# Fitting a nanobody to a DUF3718 domain-containing protein

A surface that mixes hydrophobic side chains, exposed backbone and charged groups poses a problem of balance: a binder has to cover the nonpolar parts without stripping water from polar atoms it cannot pair with. The site studied here, on a DUF3718 domain-containing protein from Silicimonas sp., was such a surface. Every structure and outcome below came from a model's prediction, not from an experiment.

Target sequence: MKIETAALVAMSVLATDALAESPAQPLRGLFCASEAHLDAALIRYQAGENMAVILAQLNEFEQVCTLADRISYIVTAPIALGRAGSSGPFKYRAILVAVQVGANLRQIEPPVAVFFFREMPIENAAMET

Starting nanobody: QVQLVESGGGLVQAGGSLRLSCAVSGREASKYVSGWFRQAPGKEREFVATIEQVFNIRLYADSVKGRFTISRDTAKNMVFLQMNSLKIEDTALYYCAVNTGFNNLPFESEDGYNYWGQGTQVTVSS

Folding the sequences together gives this model.
Amino acid sequence: MKIETAALVAMSVLATDALAESPAQPLRGLFCASEAHLDAALIRYQAGENMAVILAQLNEFEQVCTLADRISYIVTAPIALGRAGSSGPFKYRAILVAVQVGANLRQIEPPVAVFFFREMPIENAAMET
Amino acid sequence: QVQLVESGGGLVQAGGSLRLSCAVSGREASKYVSGWFRQAPGKEREFVATIEQVFNIRLYADSVKGRFTISRDTAKNMVFLQMNSLKIEDTALYYCAVNTGFNNLPFESEDGYNYWGQGTQVTVSS
């Protein structure tokens, strides 16, 4: 048994437990490439700014966030990152594995990390340590 | 206010390769998604490939997966389609398209893109 296999098995065990109790989820809303970009968006969102205006400015020079509203992101292994500030929405990091458009499902190769928020906590999300 | 110009089409023998280029010009408040579509004579325009900028997601039609590769050069505002192992059924007018918004739209549908090029002809001969 190789070290690479053992590391993968350990990660697979944690991911398998999360998947078993928190299966892949179709989500819509704001998704960002990093927690820093998500935080920048949330500061303005909580101040009452319009999301389209926020995104136009955050994405001015490089596309760093997007709004999934006519497609769904299929994510797995969500990790809770805490609240935005002391009372804001709940932040997560997860693995984007597919996109869904109506009944059509398209796998992502390779899977990528995404950062998003929810007004209500995701049940059984792993906690960041 | 966004213009797209495709180039690199031509005549190629089956099994050959071509590289298509798409130059994107004009104000680029947001270049979220870039894609390639194609239309063979007498057929509807069909999805070929797309690349999404935020997460670098690349998606392909099943008929071209493994043979075609979409890429982009953000600094030069270019989108590319590398076409390998070309087949006669790949003969079509190839269009570049972009979505300049920041909302996810159906990547494989024409209504997910708001600016289109004029097309470049690819003809694959036996």
């Amino acid at each position: 048994m190789k070290i690479e296999t053992a590391a993968l098995v350990a990660m697979s065990v944690l991911a398998t437990d999360a998947l078993a109790e928190s299966p892949a989820q179709p989500l819509r809303g704001l998704f960002c490439a990093s927690e820093a970009h998500l935080d920048a968006a949330l500061i303005r969102y909580q101040a009452g700014e319009n999301m389209a205006v926020i995104l136009a400015q955050l994405n001015e020079f490089e596309q760093v966030c997007t709004l999934a509203d006519r497609i769904s992101y299929i994510v797995t292994a969500p990790i809770a990152l805490g609240r935005a500030g002391s009372s804001g929405p709940f932040k997560y990091r997860a693995i984007l594995v597919a996109v869904q458009v109506g009944a059509n499902l398209r796998q992502i190769e390779p899977p990528v990390a995404v950062f998003f928020f929810r007004e209500m906590p995701i049940e059984n999300a792993a906690m960041e340590t | 206010q966004v213009q797209l110009v495709e180039s690199g089409g031509g005549l190629v023998q089956a099994g050959g390769s071509l590289r298509l280029s798409c130059a994107v010009s004009g104000r680029e408040a947001s270049k979220y998604v870039s894609g390639w579509f194609r239309q063979a004579p007498g057929k509807e325009r069909e999805f070929v490939a797309t690349i999404e900028q935020v997460f670098n997601i690349r998606l392909y039609a099943d008929s071209v997966k493994g043979r075609f590769t979409i890429s982009r050069d953000t600094a030069k505002n270019m989108v590319f389609l590398q076409m390998n192992s070309l087949k006669i059924e790949d003969t079509a007018l190839y269009y570049c398209a972009v979505n300049t918004g920041f909302n996810n739209l159906p990547f494989e549908s024409e209504d997910g893109y708001n600016y289109w090029g004029q097309g470049t002809q690819v003809t694959v001969s036996s």

Residues are numbered sequentially along each chain, not by an antibody scheme. All mutations were in the binder, and each trial began from the parent sequence, the best design up to that point.

## CDR3 and the target's arginines

Trial 1 made Phe102Ser/Leu105Glu/Phe107Ala. Binder Phe102 had rested on target Ala52, Leu55 and Ala56, with its backbone hydrogen-bonded to target Thr66 and Leu67. Binder Leu105 had touched target Arg70, and binder Phe107 target Ile71. Set against the parent sequence, predicted binding was far inferior. The glutamate formed a salt bridge with target Arg70, but the serine and alanine made no lasting contact, and binder Asn103 let go of target Leu67 and Asp69. Removing so much nonpolar surface probably loosened the loop, though no single mutation could be blamed.

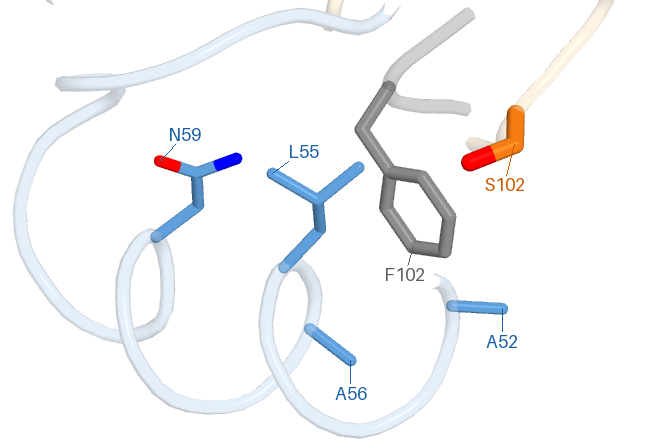
Phe102Ser near target Ala52, Leu55, Ala56 and Asn59, with the old side chain gray, the new one orange and target residues blue. Throughout, dashed lines are the polar contacts of just the one model drawn; the text counts only contacts that most of the models share.

Trial 2, Glu108Asp, shortened a side chain that had only grazed target Arg106. The modelled interaction was essentially undisturbed, and the parent sequence was kept. The aspartate formed a salt bridge with target Arg106, hydrogen-bonded to target Asn104 and touched target Val101. The binder's own Asn104 lost packing against target Ala68 and Tyr73, which may have offset these gains.

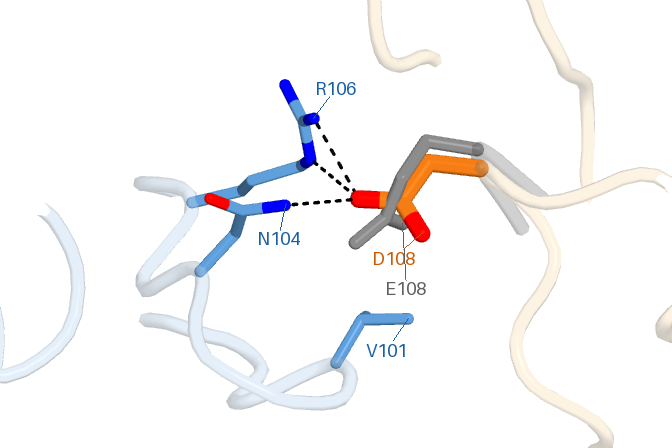
Glu108Asp with target Val101, Asn104 and Arg106.

## CDR1 and CDR2

Trial 3, Ala29Gln, altered a residue with no stable target contact. Affinity was estimated to be close to that of the parent sequence, and the mutation was dropped. The glutamine found no partner either, which probably explained the indifference.

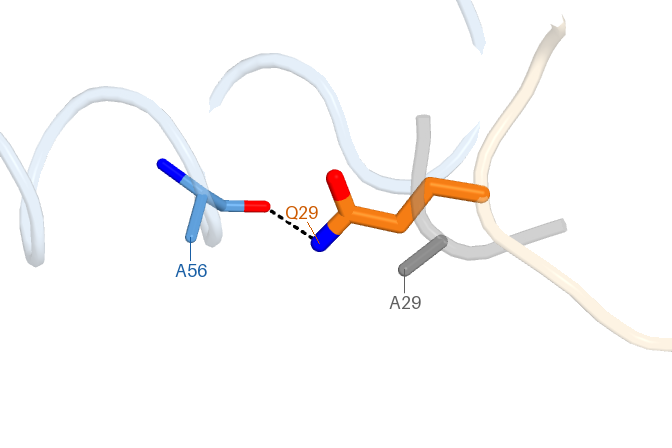
Ala29Gln with target Ala56.

Trial 4 combined Lys31Val/Ile57Leu/Leu59Ile. The lysine had brushed target Gln63, the isoleucine had lain against target Leu96 and Ile108, and the leucine against target Arg106. Together the mutations were predicted to stabilize the complex, and this variant became the parent sequence. The replacements kept the same partners, while binder Tyr32 gained packing on target Asn59 and Gln63, and binder Glu108 a hydrogen bond to target Asn104. A subtle reseating of the loops seemed plausible, with credit belonging to the set.

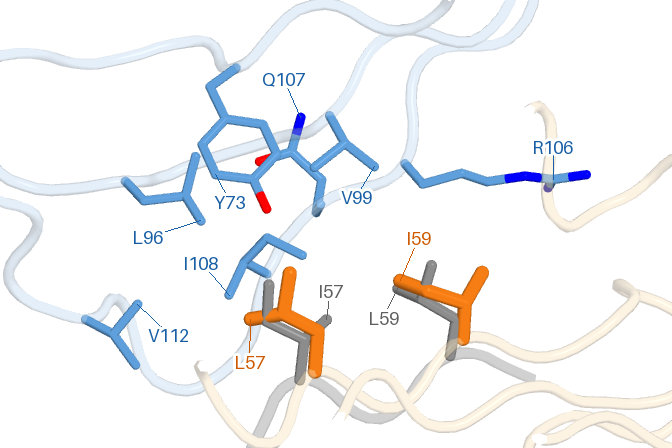
Ile57Leu and Leu59Ile among target residues including Leu96, Arg106 and Ile108.

Trial 5, Val54Ala, trimmed a residue nestled against target Gln63, Val64, Cys65 and Thr66. Computed binding was inferior to that of the parent sequence, which stood. Alanine reached only Gln63 and Val64 of that stretch, and binder Phe102 lost its backbone hydrogen bonds. The valine's methyl groups probably filled useful space.

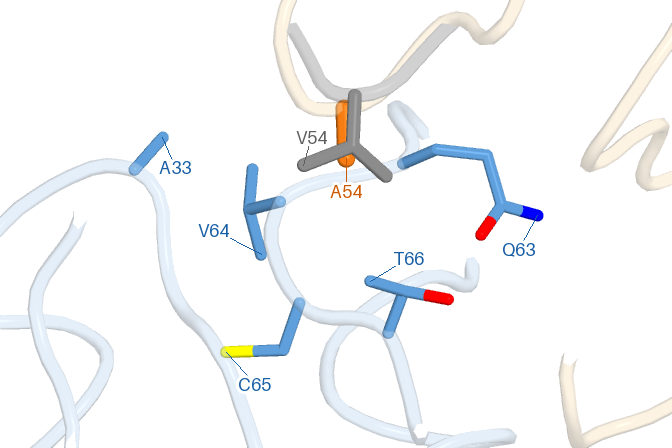
Val54Ala with target Ala33 and Gln63 through Thr66.

## The polar rim

Trial 6 tested Leu105Glu alone, where the leucine had only skimmed target Arg70 and Ile71. The mutation undermined the predicted interaction and was discarded. The salt bridge to target Arg70 appeared again, but binder Phe102 lost its backbone bonds to target Thr66 and Leu67. The ion pair apparently did not repay the disturbance along the loop.

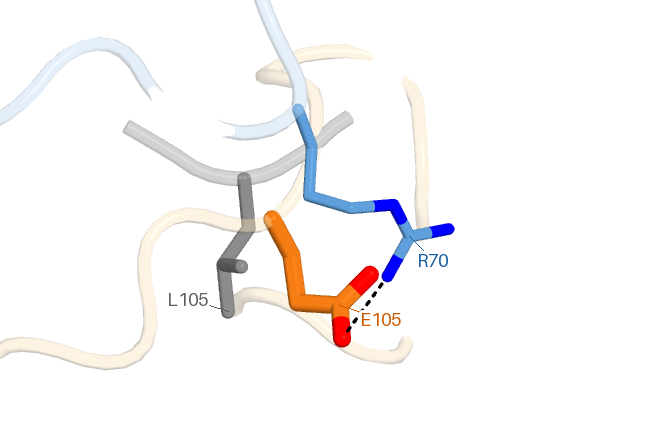
Leu105Glu with target Arg70.

Trial 7, Tyr32Lys, replaced a ring that had hydrogen-bonded to target Asn59 and leaned on both it and Gln63. Estimated affinity stayed near that of the parent sequence, which was retained. Lysine kept only the Gln63 contact, and binder Phe102 lost its backbone bonds and its contact with target Leu55. The contacts did not explain this tolerance, and it warned against blaming earlier losses on those backbone bonds alone.

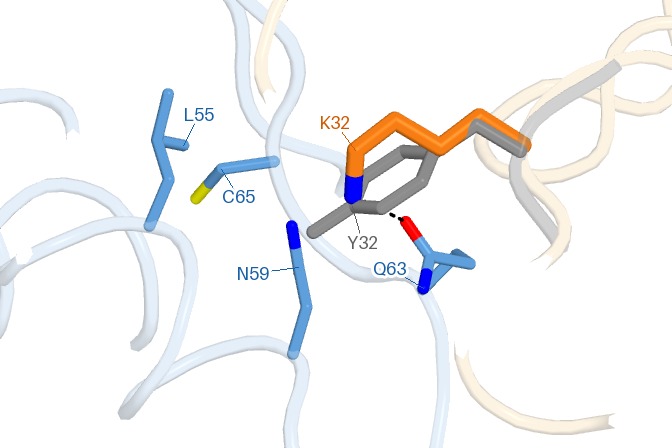
Tyr32Lys with target Leu55, Asn59, Gln63 and Cys65.

## CDR2 against the target's strands

Trial 8, Phe55Met, changed a residue surrounded by target Phe31, Cys32, Ala33, Tyr73, Val112 and Val114. The mutation destabilized the modelled complex and was not kept. Methionine retained all of those partners except Ala33. Its flexible, unbranched chain may have filled this hydrophobic pocket less snugly.

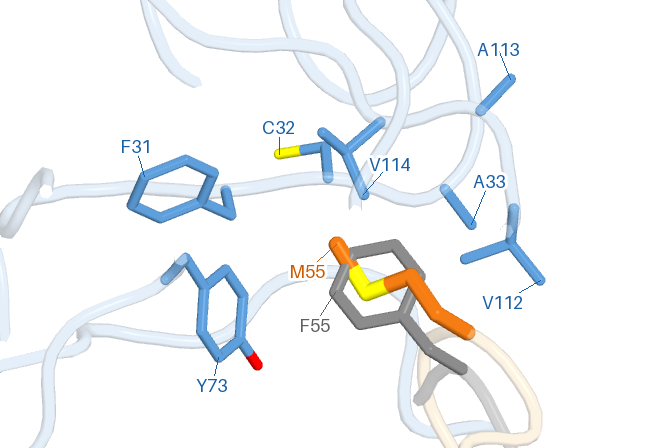
Phe55Met among target residues including Phe31, Ala33, Tyr73 and Val114.

Trial 9 made Gln53Asn/Val54Leu/Glu108Asp. The glutamine had touched target Gln63, the valine target Gln63 through Thr66, and the glutamate had bonded to target Asn104 and Arg106. Compared with the parent sequence, predicted binding was inferior, so nothing was carried forward. Binder Asn53 and Leu54 both lost target Gln63. The aspartate held target Arg106 but not target Asn104, and binder Asp62 lost its salt bridge to that arginine. Any of these losses could have contributed.

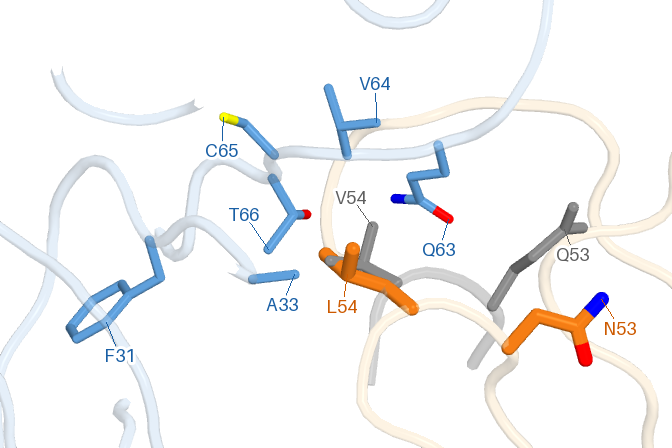
Val54Leu and Gln53Asn with target Phe31, Ala33 and Gln63 through Thr66.

Trial 10 isolated Val54Leu, at the valine lying along target Gln63 through Thr66. The computed interaction was weakened, and valine stayed. Leucine touched the same residues, while binder Asn103 slipped off target Leu67. Since alanine had also fared worse, the position seemed to prefer valine's size and beta-branched shape.

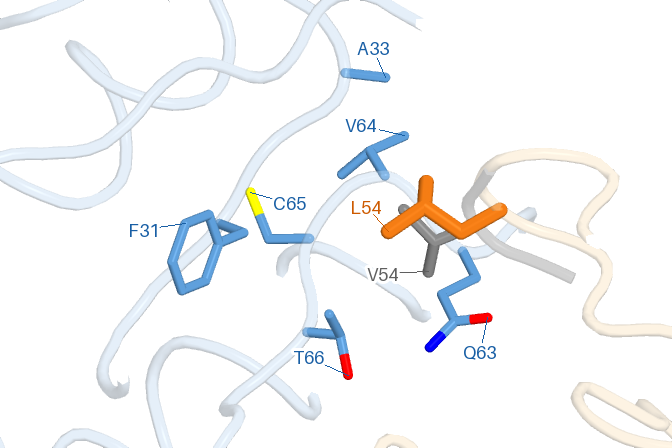
Val54Leu with target Phe31, Ala33 and Gln63 through Thr66.

## Across CDR2 and CDR3

Trial 11 was Asp111Tyr. The aspartate had paired with target Arg70 in the starting design but had no persistent contact in the parent sequence. Affinity was estimated to be lower, and the mutation was set aside. Tyrosine found no partner, while binder Phe102 lost its bond to target Thr66 and binder Asn103 its contact with target Leu67. The effect was presumably indirect, through loop shape or the loss of negative charge.

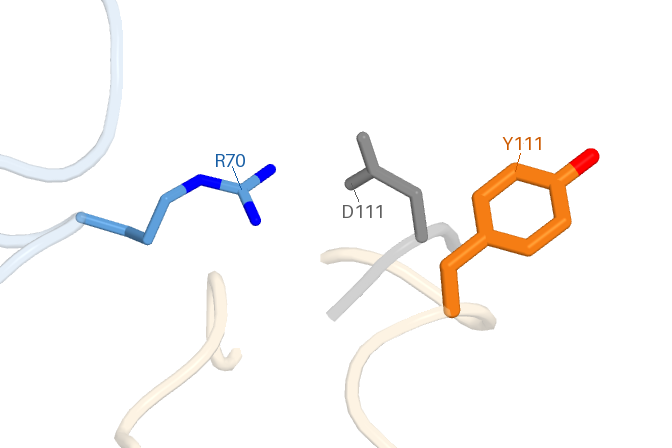
Asp111Tyr with target Arg70.

Trial 12 made Val54Arg/Phe55Arg/Phe107Leu. Binder Val54 had lined target Gln63 through Thr66, binder Phe55 had occupied the pocket around target Phe31, and binder Phe107 had covered target Val99 and Val101. The set was predicted to destabilize the complex severely and was rejected. The variant could not be placed reliably on the target, so its contacts were unknown. Forcing long, charged side chains into closely packed positions was a likely cause, though this was not isolated.

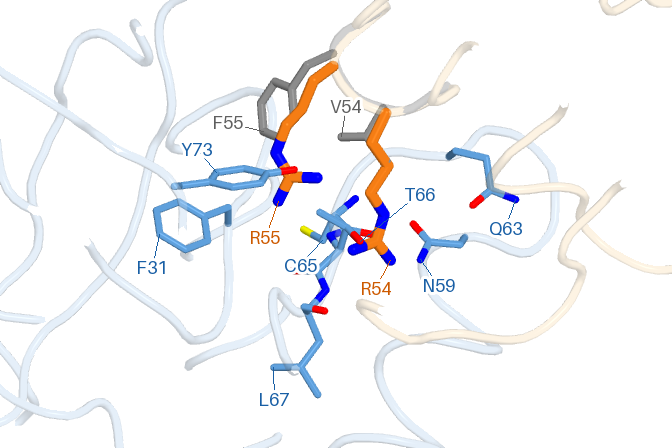
Phe55Arg and Val54Arg, laid onto the parent sequence's pose, with target residues including Phe31, Gln63, Thr66 and Tyr73.

Trial 13 combined Gln53Leu/Phe55Leu/Phe102Val. The old residues had touched, respectively, target Gln63, the pocket around target Phe31, and target Ala52, Leu55, Thr66 and Leu67. Predicted binding was about the same as for the parent sequence, which remained in place. Binder Leu53 and Val102 made no sustained contact, but binder Leu55 kept most of the pocket, including target Ala33. Binder Leu57 gained target Tyr73, binder Ile59 gained target Ile108, and binder Arg58 paired backbones with target Glu109. Closer engagement of CDR2 may have compensated for losses in CDR3.

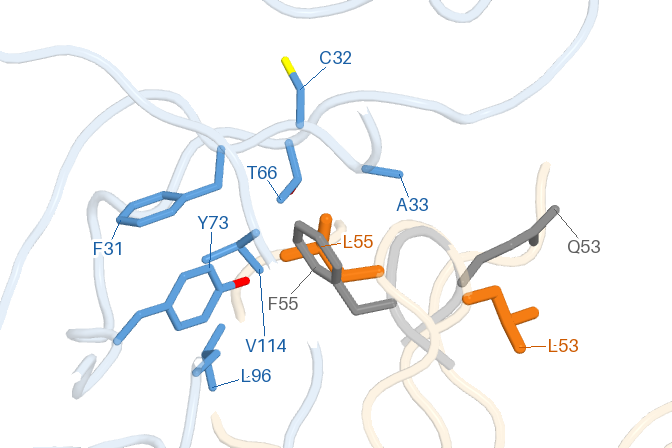
Phe55Leu and Gln53Leu with target residues including Phe31, Ala33, Thr66 and Tyr73.

## Around the target's Asn59 to Tyr73 segment

Trial 14, Pro106Asp, replaced a proline that had rested on target Arg70. The modelled interaction was reinforced, and the variant became the parent sequence. Aspartate only grazed target Arg70, Ile71 and Val101, while binder Tyr32 moved onto target Thr66 and binder Glu108 reached target Val101. The aspartate formed no salt bridge, so its direct contacts did not explain the gain. A freer backbone or longer-range attraction to the arginine might have helped.

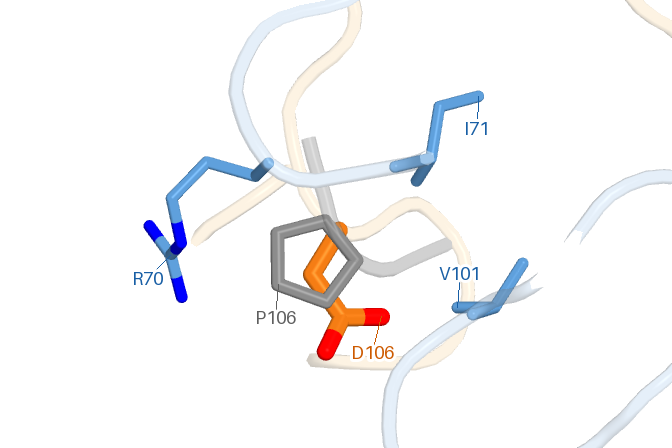
Pro106Asp with target Arg70, Ile71 and Val101.

Trial 15 made Ser30Lys/Leu57Ile/Leu105Arg. The serine had hydrogen-bonded to target Gln63 and the backbone of target Asn59. Binder Leu57 had sat on target Leu96 and Ile108, and binder Leu105 had brushed target Arg70 and Ile71. Estimated affinity fell below that of the parent sequence, which was kept. Lysine traded the serine's bonds for one to the backbone of target Glu60, isoleucine added target Tyr73 and Val99, and arginine remained peripheral. The lost bonds or repulsion from target Arg70 may have outweighed the extra packing.

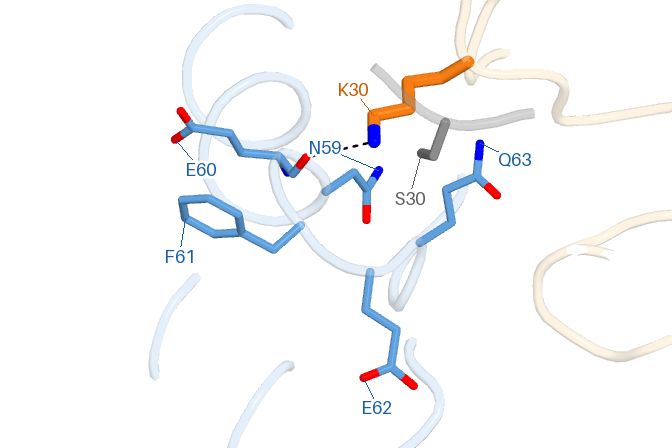
Ser30Lys with target Asn59 through Gln63.

Trial 16 was Asn104Leu. This binder asparagine had hydrogen-bonded to target Thr66 and Tyr73, packed against target Thr66, Leu67, Ala68 and Ile71, and paired backbones with target Leu67 and Arg70. The mutation was predicted to stabilize the complex and was adopted. Leucine gave up the side-chain hydrogen bonds but kept the rest, adding packing on target Tyr73 and a backbone bond to target Asp69. This largely nonpolar niche probably suited a hydrocarbon better than an amide, which is costly to remove from water.

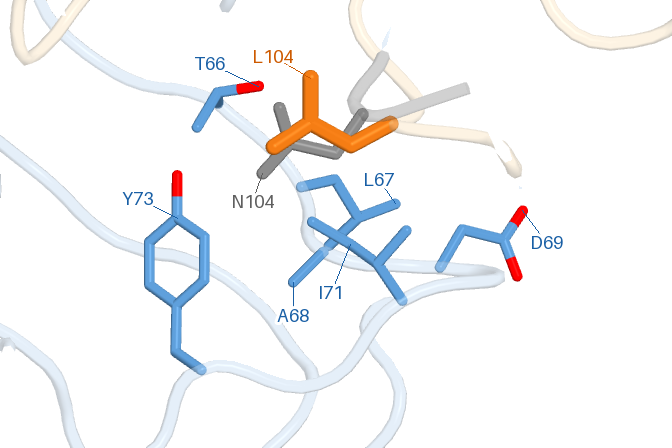
Asn104Leu with target Thr66, Leu67, Ala68, Asp69, Ile71 and Tyr73.

## The whole interface

The best design carried Lys31Val/Ile57Leu/Leu59Ile/Asn104Leu/Pro106Asp. It was predicted to bind far better than the starting nanobody, and its interface was modelled with confidence.

Final sequence: QVQLVESGGGLVQAGGSLRLSCAVSGREASVYVSGWFRQAPGKEREFVATIEQVFNLRIYADSVKGRFTISRDTAKNMVFLQMNSLKIEDTALYYCAVNTGFNLLDFESEDGYNYWGQGTQVTVSS

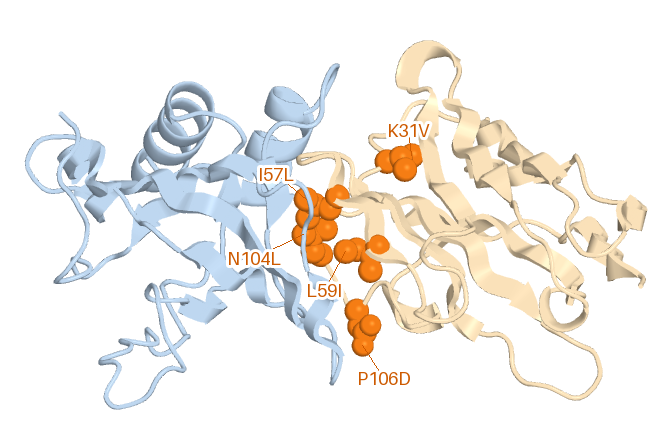
The final complex, with the target pale blue, the binder pale orange and side chains that differ from the start as orange spheres.

For this target, the predictions favored closely fitted hydrophobic side chains in CDR2: valine at binder position 54, phenylalanine at 55 in the pocket around target Phe31 and Tyr73, and aliphatic residues at 57 and 59. In CDR3 they favored leucine at 104, with the loop's backbone paired to target Leu67, Asp69 and Arg70, and aspartate over proline at 106. Binder Phe102 and Phe107 supplied further packing, although one combination tolerated valine at 102 along with leucine at 55. At the rim, binder Ser30 and Tyr32 met target Asn59 and Gln63, while binder Asp62 and Glu108 paired with target Arg106. Positions 29, 32 and 108 each tolerated the substitution tried alone there.

The predictions disfavored shrinking or enlarging binder Val54, methionine at 55, tyrosine at 111, and combinations that put arginines at 54 and 55 or stripped the rings from both 102 and 107. They also disfavored glutamate at 105, even though it formed a salt bridge with the target.